# Fitting a minibinder to a YwqK family antitoxin

The binder covers a stretch of β-strands, rich in isoleucine and aromatic side chains and bordered by loops, on a YwqK family antitoxin from Fusobacterium. It has 69 residues and meets this surface with three helices.

Target sequence: MLKKSLVTLFLLLSSIIAYGNCCPNIEKNYHSYYSNGKIYERGDIQNGMKQGEWLVFYENGNIKEKIVYKDDKRDGEYFRFYENGQLKHRAMYVDDKIEGNYVTFDEGGYLDEIVNYIDNRPQGISFKFYDGGRIKESRIYKKDGTIIQHNYNQNKDLDFLNN

Starting binder: MKEEKMKKIAEAFGVSLEEFIKQLEAFTQIIKNNAADAFTGYDTDEALFEAIFDDFVRALLIAVEADEQ

Backbone model:
Amino acid sequence: MLKKSLVTLFLLLSSIIAYGNCCPNIEKNYHSYYSNGKIYERGDIQNGMKQGEWLVFYENGNIKEKIVYKDDKRDGEYFRFYENGQLKHRAMYVDDKIEGNYVTFDEGGYLDEIVNYIDNRPQGISFKFYDGGRIKESRIYKKDGTIIQHNYNQNKDLDFLNN
Amino acid sequence: MKEEKMKKIAEAFGVSLEEFIKQLEAFTQIIKNNAADAFTGYDTDEALFEAIFDDFVRALLIAVEADEQ
């Protein structure tokens, strides 16, 4: 029993030492708090910088944001939620810049808008939607900075297209 | 032909047909994942995906043709 405990401790220490050469001064599961003592955010810190998945909370205890960090910069999937717990935004970040599809939802959980981003700016195709998924608006963001925009009539345009 | 419609949109967009299709496939997947309830009566995932994709092509063609006028 004692020998197994020492082997287990040795394996754990070996893992910590090897990992420490890669990730020194890591503070796992760091928490910060609102003034009322409720959790504000939690995640890992390495060398004073946020790393990996962080959670940010509303004062009511619901998740406000899920953020992936690399050296204090957003780098990975991003989720933001309404106070009622419904998803509000979904995005991908690379080096603190939005890249690819930025997706928004209303408080009822319905898809509201999809925008494509390149280098933190809208680029390419975007759509807005009526509740239920019918297209409300489209935009084409051209490389030269001009925009093609069209607003669709909920009762007519897509019914016409369904020929 | 659907390819002719997509080429027209891609030309108005200022990108290759391949880039246009890639972007629209990504949008189609997002809609399929989040708003499939608006698209009923499809037997397979592929049929549902194609129906959503085709709705986007039709919507964008309307936008491009309206802009030409």
């Amino acid at each position: 029993m004692l020998k197994k405990s020492l082997v287990t401790l040795f394996l754990l220490l070996s893992s910590i030492i090897a990992y420490g050469n890669c990730c020194p001064n890591i503070e796992k599961n760091y928490h910060s708090y609102y003034s009322n003592g409720k959790i504000y955010e939690r995640g890992d810190i390495q060398n004073g910088m946020k790393q990996g998945e962080w959670l940010v909370f509303y004062e009511n205890g619901n998740i406000k944001e899920k953020i992936v960090y690399k050296d204090d910069k957003r780098d990975g999937e991003y989720f933001r939620f309404y106070e009622n717990g419904q998803l509000k935004h979904r995005a991908m970040y690379v080096d603190d810049k939005i890249e690819g599809n930025y997706v928004t939802f209303d408080e009822g959980g319905y898809l509201d808008e999809i925008v494509n981003y390149i280098d933190n700016r809208p680029q390419g195709i975007s759509f807005k939607f009526y509740d239920g998924g019918r297209i409300k608006e489209s935009r084409i963001y051209k490389k030269d900075g001009t925009i093609i925009q069209h607003n669709y009539n909920q009762n007519k345009d897509l019914d016409f297209l369904n020929n | 032909m659907k390819e002719e419609k997509m080429k027209k949109i891609a030309e108005a967009f200022g990108v290759s047909l391949e880039e246009f299709i890639k972007q629209l496939e990504a949008f189609t997947q997002i809609i399929k994942n989040n708003a499939a309830d608006a698209f009923t009566g499809y037997d397979t995932d592929e049929a549902l995906f194609e129906a959503i994709f085709d709705d986007f092509v039709r919507a964008l063609l309307i936008a491009v043709e309206a802009d030409e006028q």

Every structure and binding effect here comes from prediction, and none from measurement. Each step mutates the incumbent, the best binder so far, and its mutations carry forward only if the variant ranks higher.

## Helices 2 and 3 against the target

Problem: Would A38H with L60F make the binder better?

Solution: Probably not; predicted binding is far worse. The binder's loop residue Ala38 grazes target Gly132 and Gly133, while Leu60, in helix 3, rests on target Ile125, Phe127 and Ile140. Both replacements add bulk, but the variant has no reliable placement, so we cannot blame either alone.

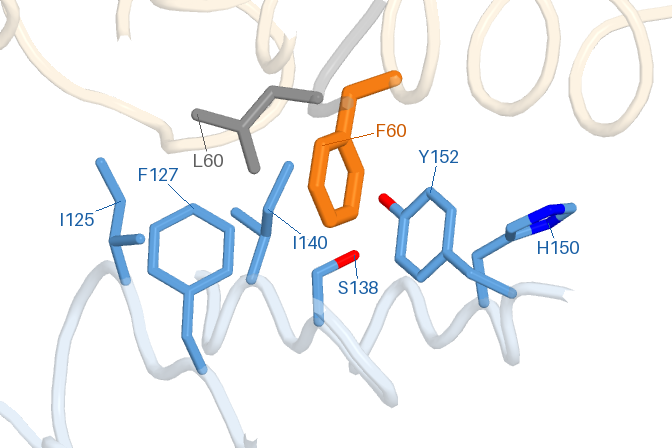
L60F overlaid on the earlier pose, old side chain gray and new orange, with target residues including Ile125, Phe127 and Ile140 in blue. Dashes in these pictures mark polar contacts in a single prediction; the description keeps to bonds found in a majority of the models.

Problem: Briefly, what is the expected effect of R58L on binding?

Solution: Essentially none is expected. In helix 3, Arg58 leans on target Leu161, whereas leucine only brushes target Phe160. The arginine's contact seems dispensable, and the incumbent stays.

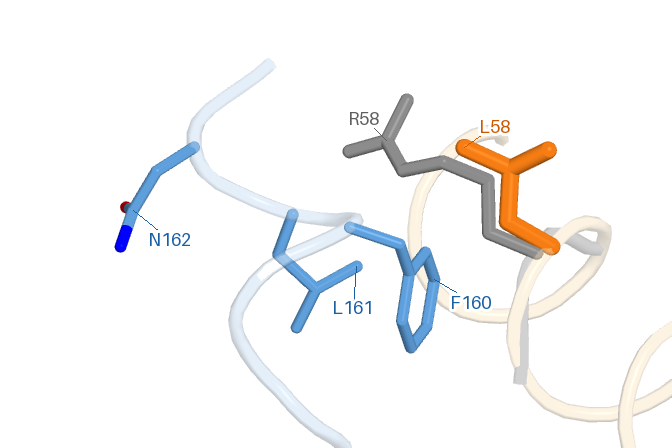
R58L beside target Phe160, Leu161 and Asn162.

Problem: With F27A, is binding tightened or loosened?

Solution: Seemingly neither, as modelled. Phe27, in helix 2, spreads over target Asn101, Ile114, Asn116 and Ile125 through Phe127; alanine scarcely reaches the first two. Binder Leu24 now meets target Ile125, which may compensate, or the ring may contribute less than its size suggests.

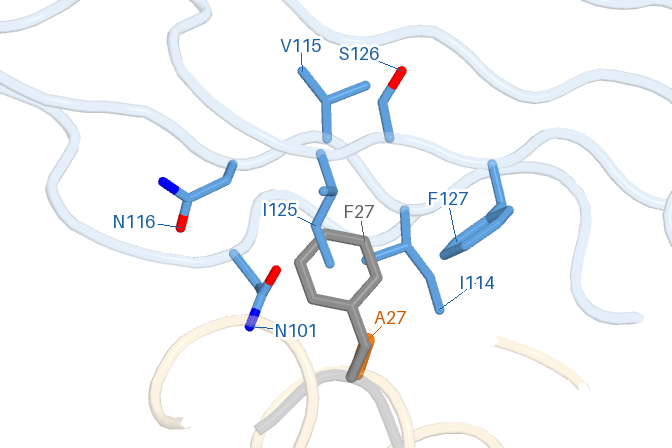
F27A among target Asn101, Ile114, Ile125 and Phe127.

## Helix 1 and the patch around target Ile125 and Ile140

Problem: Would the F13A variant bind less well than the incumbent?

Solution: No, it is predicted to bind better, and becomes the incumbent. Phe13, in helix 1, lies against target Gly124, Ile125 and Ile140; alanine merely skims Ile140 through Lys142. Meanwhile, binder Leu24, Phe27 and Ile30 gain contacts with target Ile125, Val115 and Leu111, respectively. Removing the ring may let helix 2 settle more closely.

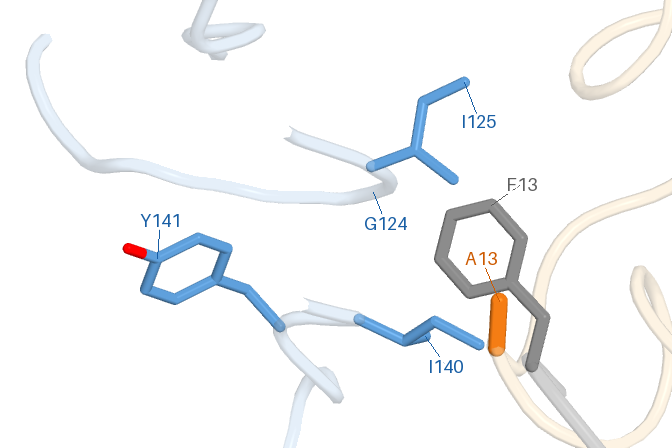
F13A beside target Gly124, Ile125, Ile140 and Tyr141.

Problem: Would L60F with I62L improve the binder?

Solution: Probably not; predicted binding looks unchanged. In helix 3, Phe60 keeps leucine's contact with target Ile140 but exchanges Ile125 and Phe127 for Ser138, Arg139 and Ile148 through His150. Leu62 loses isoleucine's hold on target His150 and Tyr152. The binder shifts, apparently accommodating the ring without net benefit.

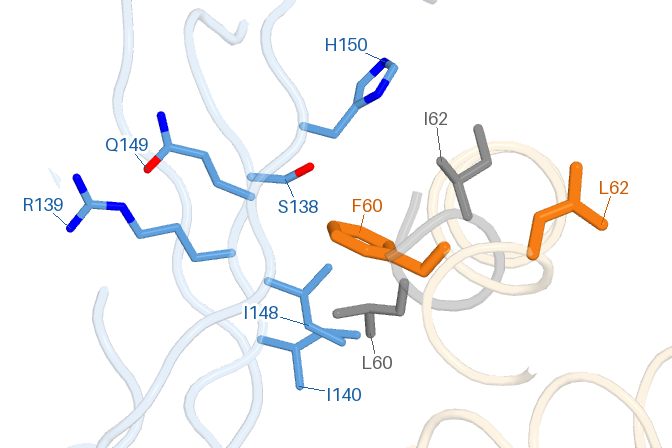
L60F and I62L, with the old binder overlaid on the new pose, near target Ser138, Ile140 and His150.

Problem: What should we expect from I9D?

Solution: It is expected to diminish binding greatly. Ile9, in helix 1, only grazes target Ile140, and the aspartate variant finds no dependable pose. So light a contact hardly explains the loss; perhaps a charge is costly in hydrophobic surroundings, or aspartate destabilizes the helix.

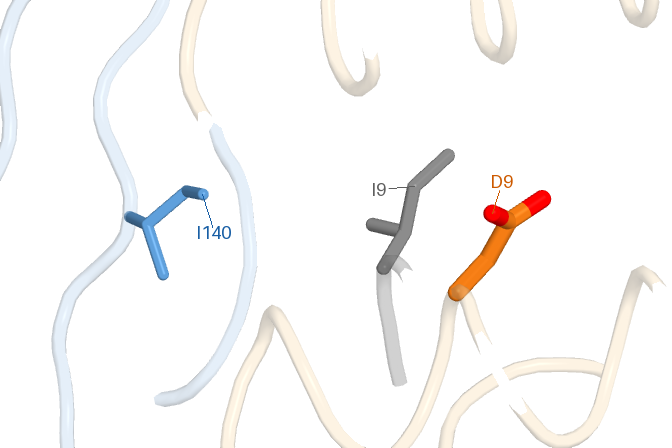
I9D beside target Ile140.

Problem: With A13T and Q23Y, does binding tighten or loosen?

Solution: It loosens sharply, by prediction, leaving no trustworthy pose. Binder Ala13 makes little contact, but Gln23, in helix 2, touches target Asn116 and Ile125 and hydrogen-bonds to the latter's backbone. Tyrosine might crowd that site, or branched threonine might strain helix 1; the pair cannot tell us which.

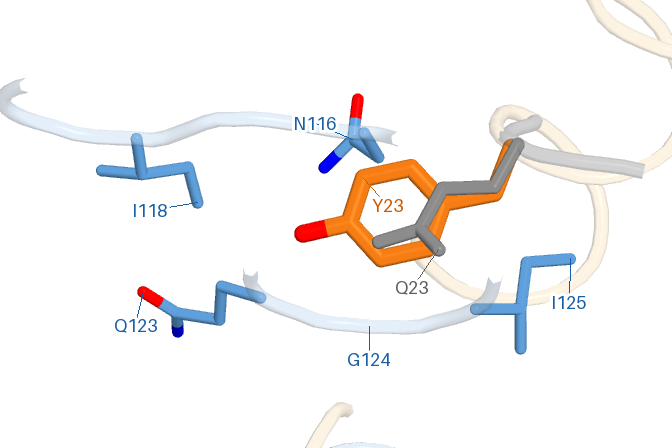
Q23Y near target Asn116, Ile118 and Ile125.

Problem: Would A13F with L24Y bind less well than the incumbent?

Solution: Yes, far less well in the prediction, with no credible docking. Phe13 replaces the lightly touching alanine, but the starting binder docks with that same ring. This implicates L24Y, the only difference from the start: tyrosine may be too large where Leu24, in helix 2, meets target Ile125.

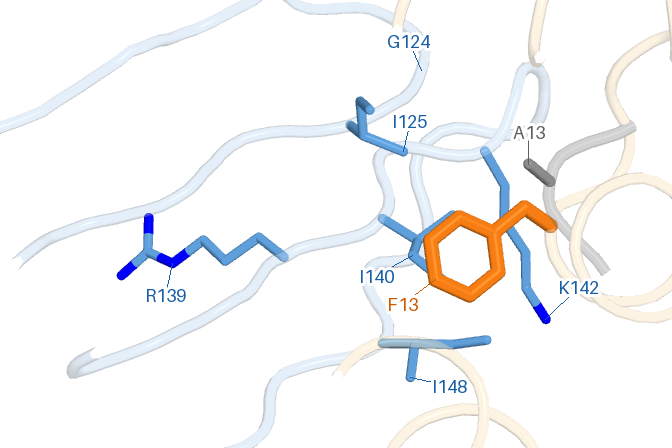
A13F overlaid on the earlier pose, near target Gly124, Ile125 and Ile140.

## Around target Phe127 and Phe129

Problem: Would F27Q make the binder better?

Solution: Probably, yes; predicted binding improves, and the mutation is kept. Like phenylalanine, binder Gln27 lies against target Ile114, Ile125 and Phe127, but its amide also hydrogen-bonds to Asn101 and the Ile125 backbone. Since alanine brings no gain here, satisfying these polar groups is a likelier explanation than simply removing the ring.

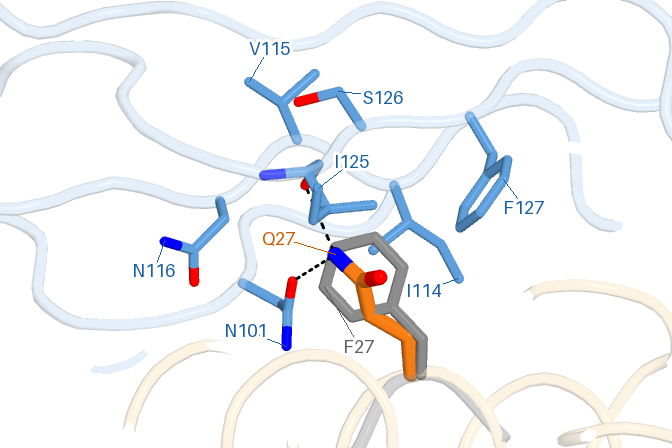
F27Q among target Asn101, Ile114, Ile125 and Phe127.

Problem: What, in short, is the expected effect of F56W with I62L?

Solution: They are expected to diminish binding. In helix 3, Phe56 nestles against target Phe127, Phe129 and Ile135, and tryptophan loses Phe129. Binder position 62 trades target His150 for Phe160. The larger ring may fit less neatly, though neither mutation is tested alone.

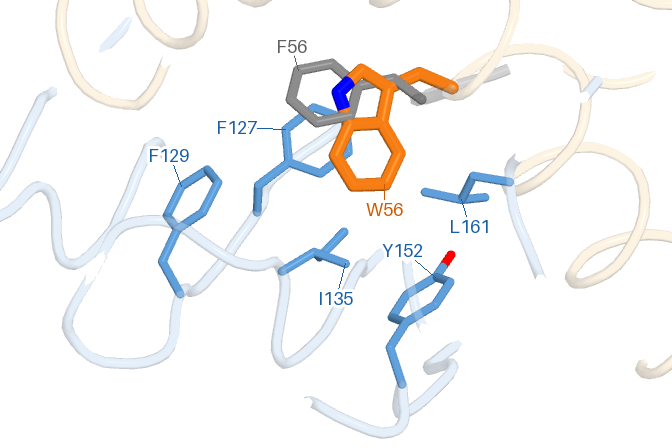
F56W beside target Phe127, Phe129 and Ile135.

Problem: With I31Y and D55Y, is binding tightened or loosened?

Solution: Tightened, by the look of the prediction, and both carry forward. In helix 2, Ile31 contacts target Ile114 and Phe129; tyrosine leaves Ile114, keeps Phe129 and hydrogen-bonds to the Gly133 backbone. In helix 3, Asp55 hardly reaches target Phe160, while tyrosine covers Ile135 and Leu158 through Phe160 and bonds to the Ile135 backbone. Both rings combine packing with a polar bond, so this step cannot divide the credit.

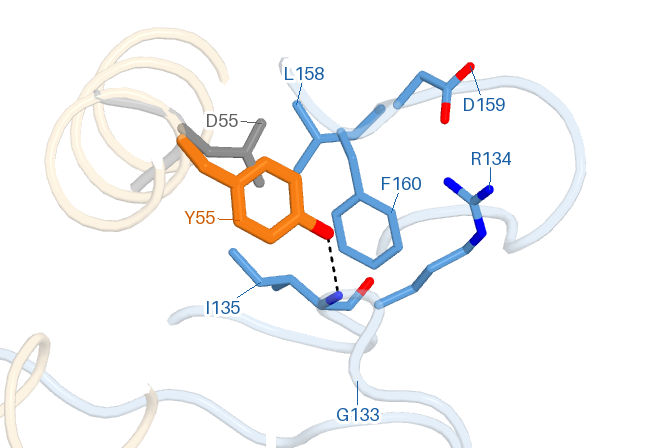
D55Y beside target Ile135, Leu158, Asp159 and Phe160.

## The target's strands and bordering loops

Problem: Would Q23L with T40S bind less well than the incumbent?

Solution: No, about as well, as computed. Binder Leu23 keeps target Asn116 and replaces glutamine's hydrogen bond with packing against target Gly124 and Ile125, possibly an even exchange. In the binder's loop, Ser40 loses only threonine's faint touch on target Asn162.

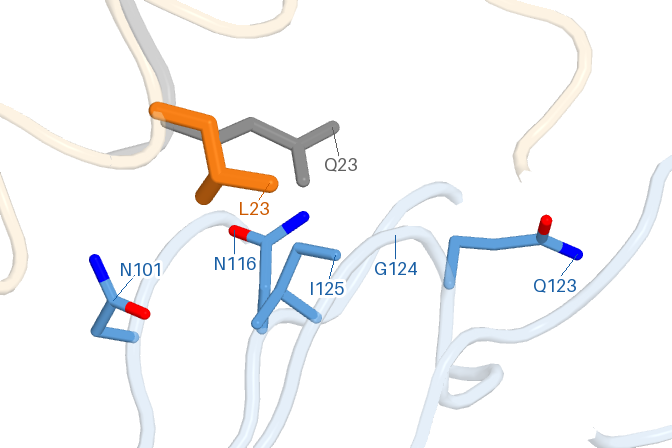
Q23L near target Asn116, Gly124 and Ile125.

Problem: Would R58D with I62E make a better binder?

Solution: Probably not; modelled binding looks unchanged. In helix 3, Asp58 gives up arginine's contact with target Leu158 and its bond to the Asp159 backbone. Glu62 retains isoleucine's partners, target His150 and Tyr152, and adds a hydrogen bond to His150. These changes may cancel, or each may matter little.

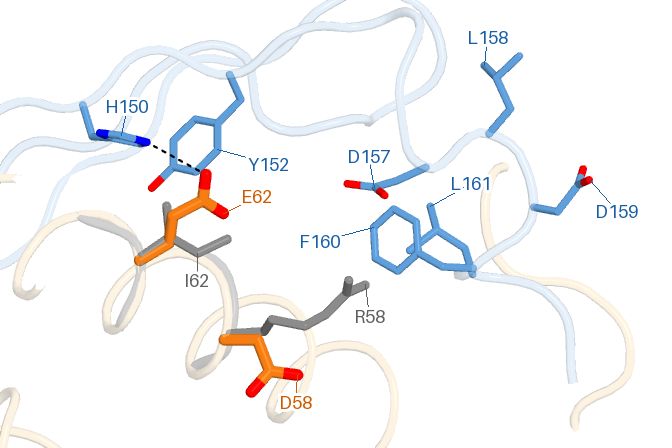
I62E and R58D near target His150, Tyr152, Leu158 and Asp159.

Problem: A short answer, please: what should A35F do to binding?

Solution: It is expected to have no real effect. The binder's loop residue Ala35 already meets target Leu111, and phenylalanine adds target Gly133. There seems to be room for a ring here, but little reward.

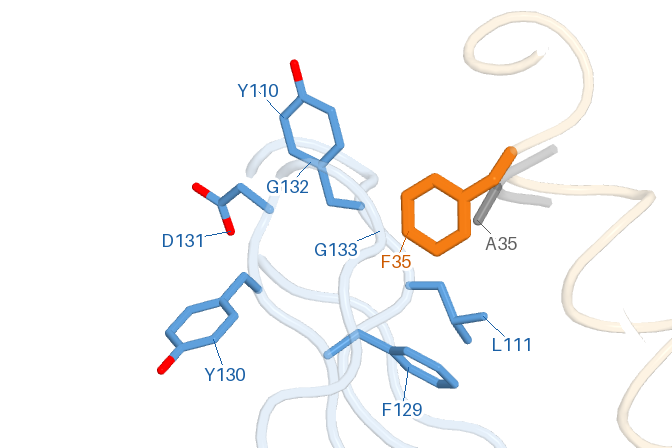
A35F beside target Leu111, Phe129 and Gly133.

Problem: Do A13L and R58D together tighten or loosen binding?

Solution: Seemingly neither, by prediction. Binder Leu13 reaches further than alanine, onto target Gly124, Ile125 and Ile140, while Asp58 again lets go of target Leu158 and Asp159. Leucine has the same partners as the original phenylalanine, hinting that any trouble with that ring lies in its shape or size.

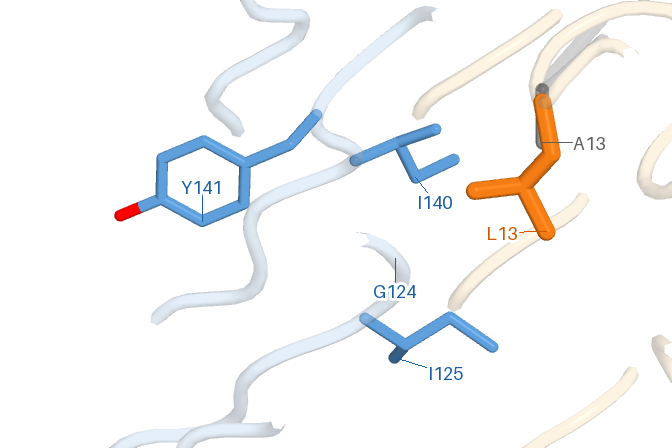
A13L beside target Gly124, Ile125 and Ile140.

Problem: Would the Y55D variant bind less well than the incumbent?

Solution: No, it is predicted to bind about as well, and Tyr55 stays. Aspartate loses target Ile135, Leu158 and Asp159, but lies against Phe160 and Leu161 and bonds to the Leu161 backbone. Because this reversal leaves binder Tyr31 in place, I31Y probably supplies most of the earlier pair's gain.

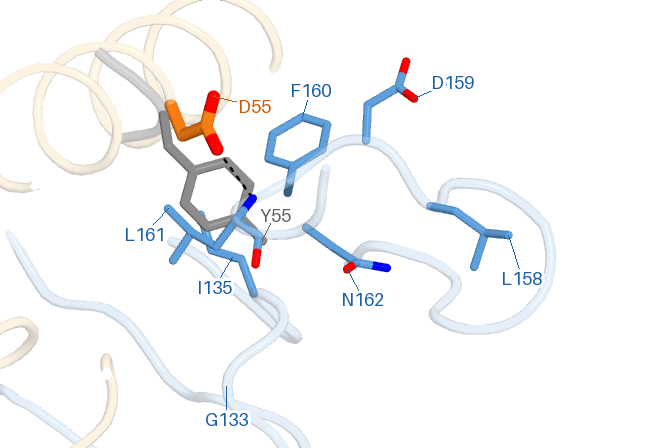
Y55D near target Ile135, Phe160 and Leu161.

Problem: Would A12E with F56H improve the binder?

Solution: Probably not; computed binding looks the same. Position 12, in helix 1, only skims target Lys142 and Ile148 with either side chain. Binder His56 keeps target Phe127 and Ile135 but loses Phe129. Tryptophan loses it too, so that contact alone seems insufficient to explain the decline with F56W and I62L.

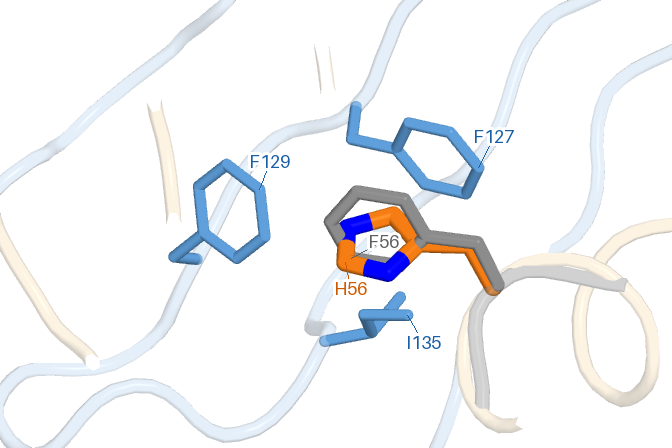
F56H beside target Phe127, Phe129 and Ile135.

## The whole interface

The best design carries F13A, F27Q, I31Y and D55Y, and its predicted binding is far better than that of the start.

Final binder: MKEEKMKKIAEAAGVSLEEFIKQLEAQTQIYKNNAADAFTGYDTDEALFEAIFDYFVRALLIAVEADEQ

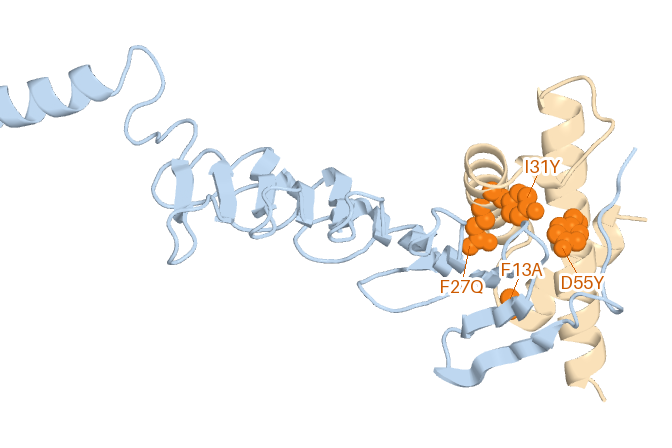
The final complex, target pale blue and binder pale orange, with side chains that differ from the start as orange spheres.

What does this target want? The predictions favor hydrophobic packing across its strands, joined to well-placed hydrogen bonds. In binder helix 2, that means glutamine at 27, reaching target Asn101 and the Ile125 backbone, and tyrosine at 31, reaching the target's Gly133 backbone. Binder Leu24, Phe56 and Leu60 supply nonpolar contacts around target Phe127. At binder position 13, alanine is favored over phenylalanine, and leucine appears tolerated.

Binder positions 35, 55 and 58 accept quite different side chains, so extra contact there need not help. The predictions argue against aspartate at 9 and tyrosine at 24. They also disfavor A38H with L60F, A13T with Q23Y and, less severely, F56W with I62L, although those warnings apply only to the pairs.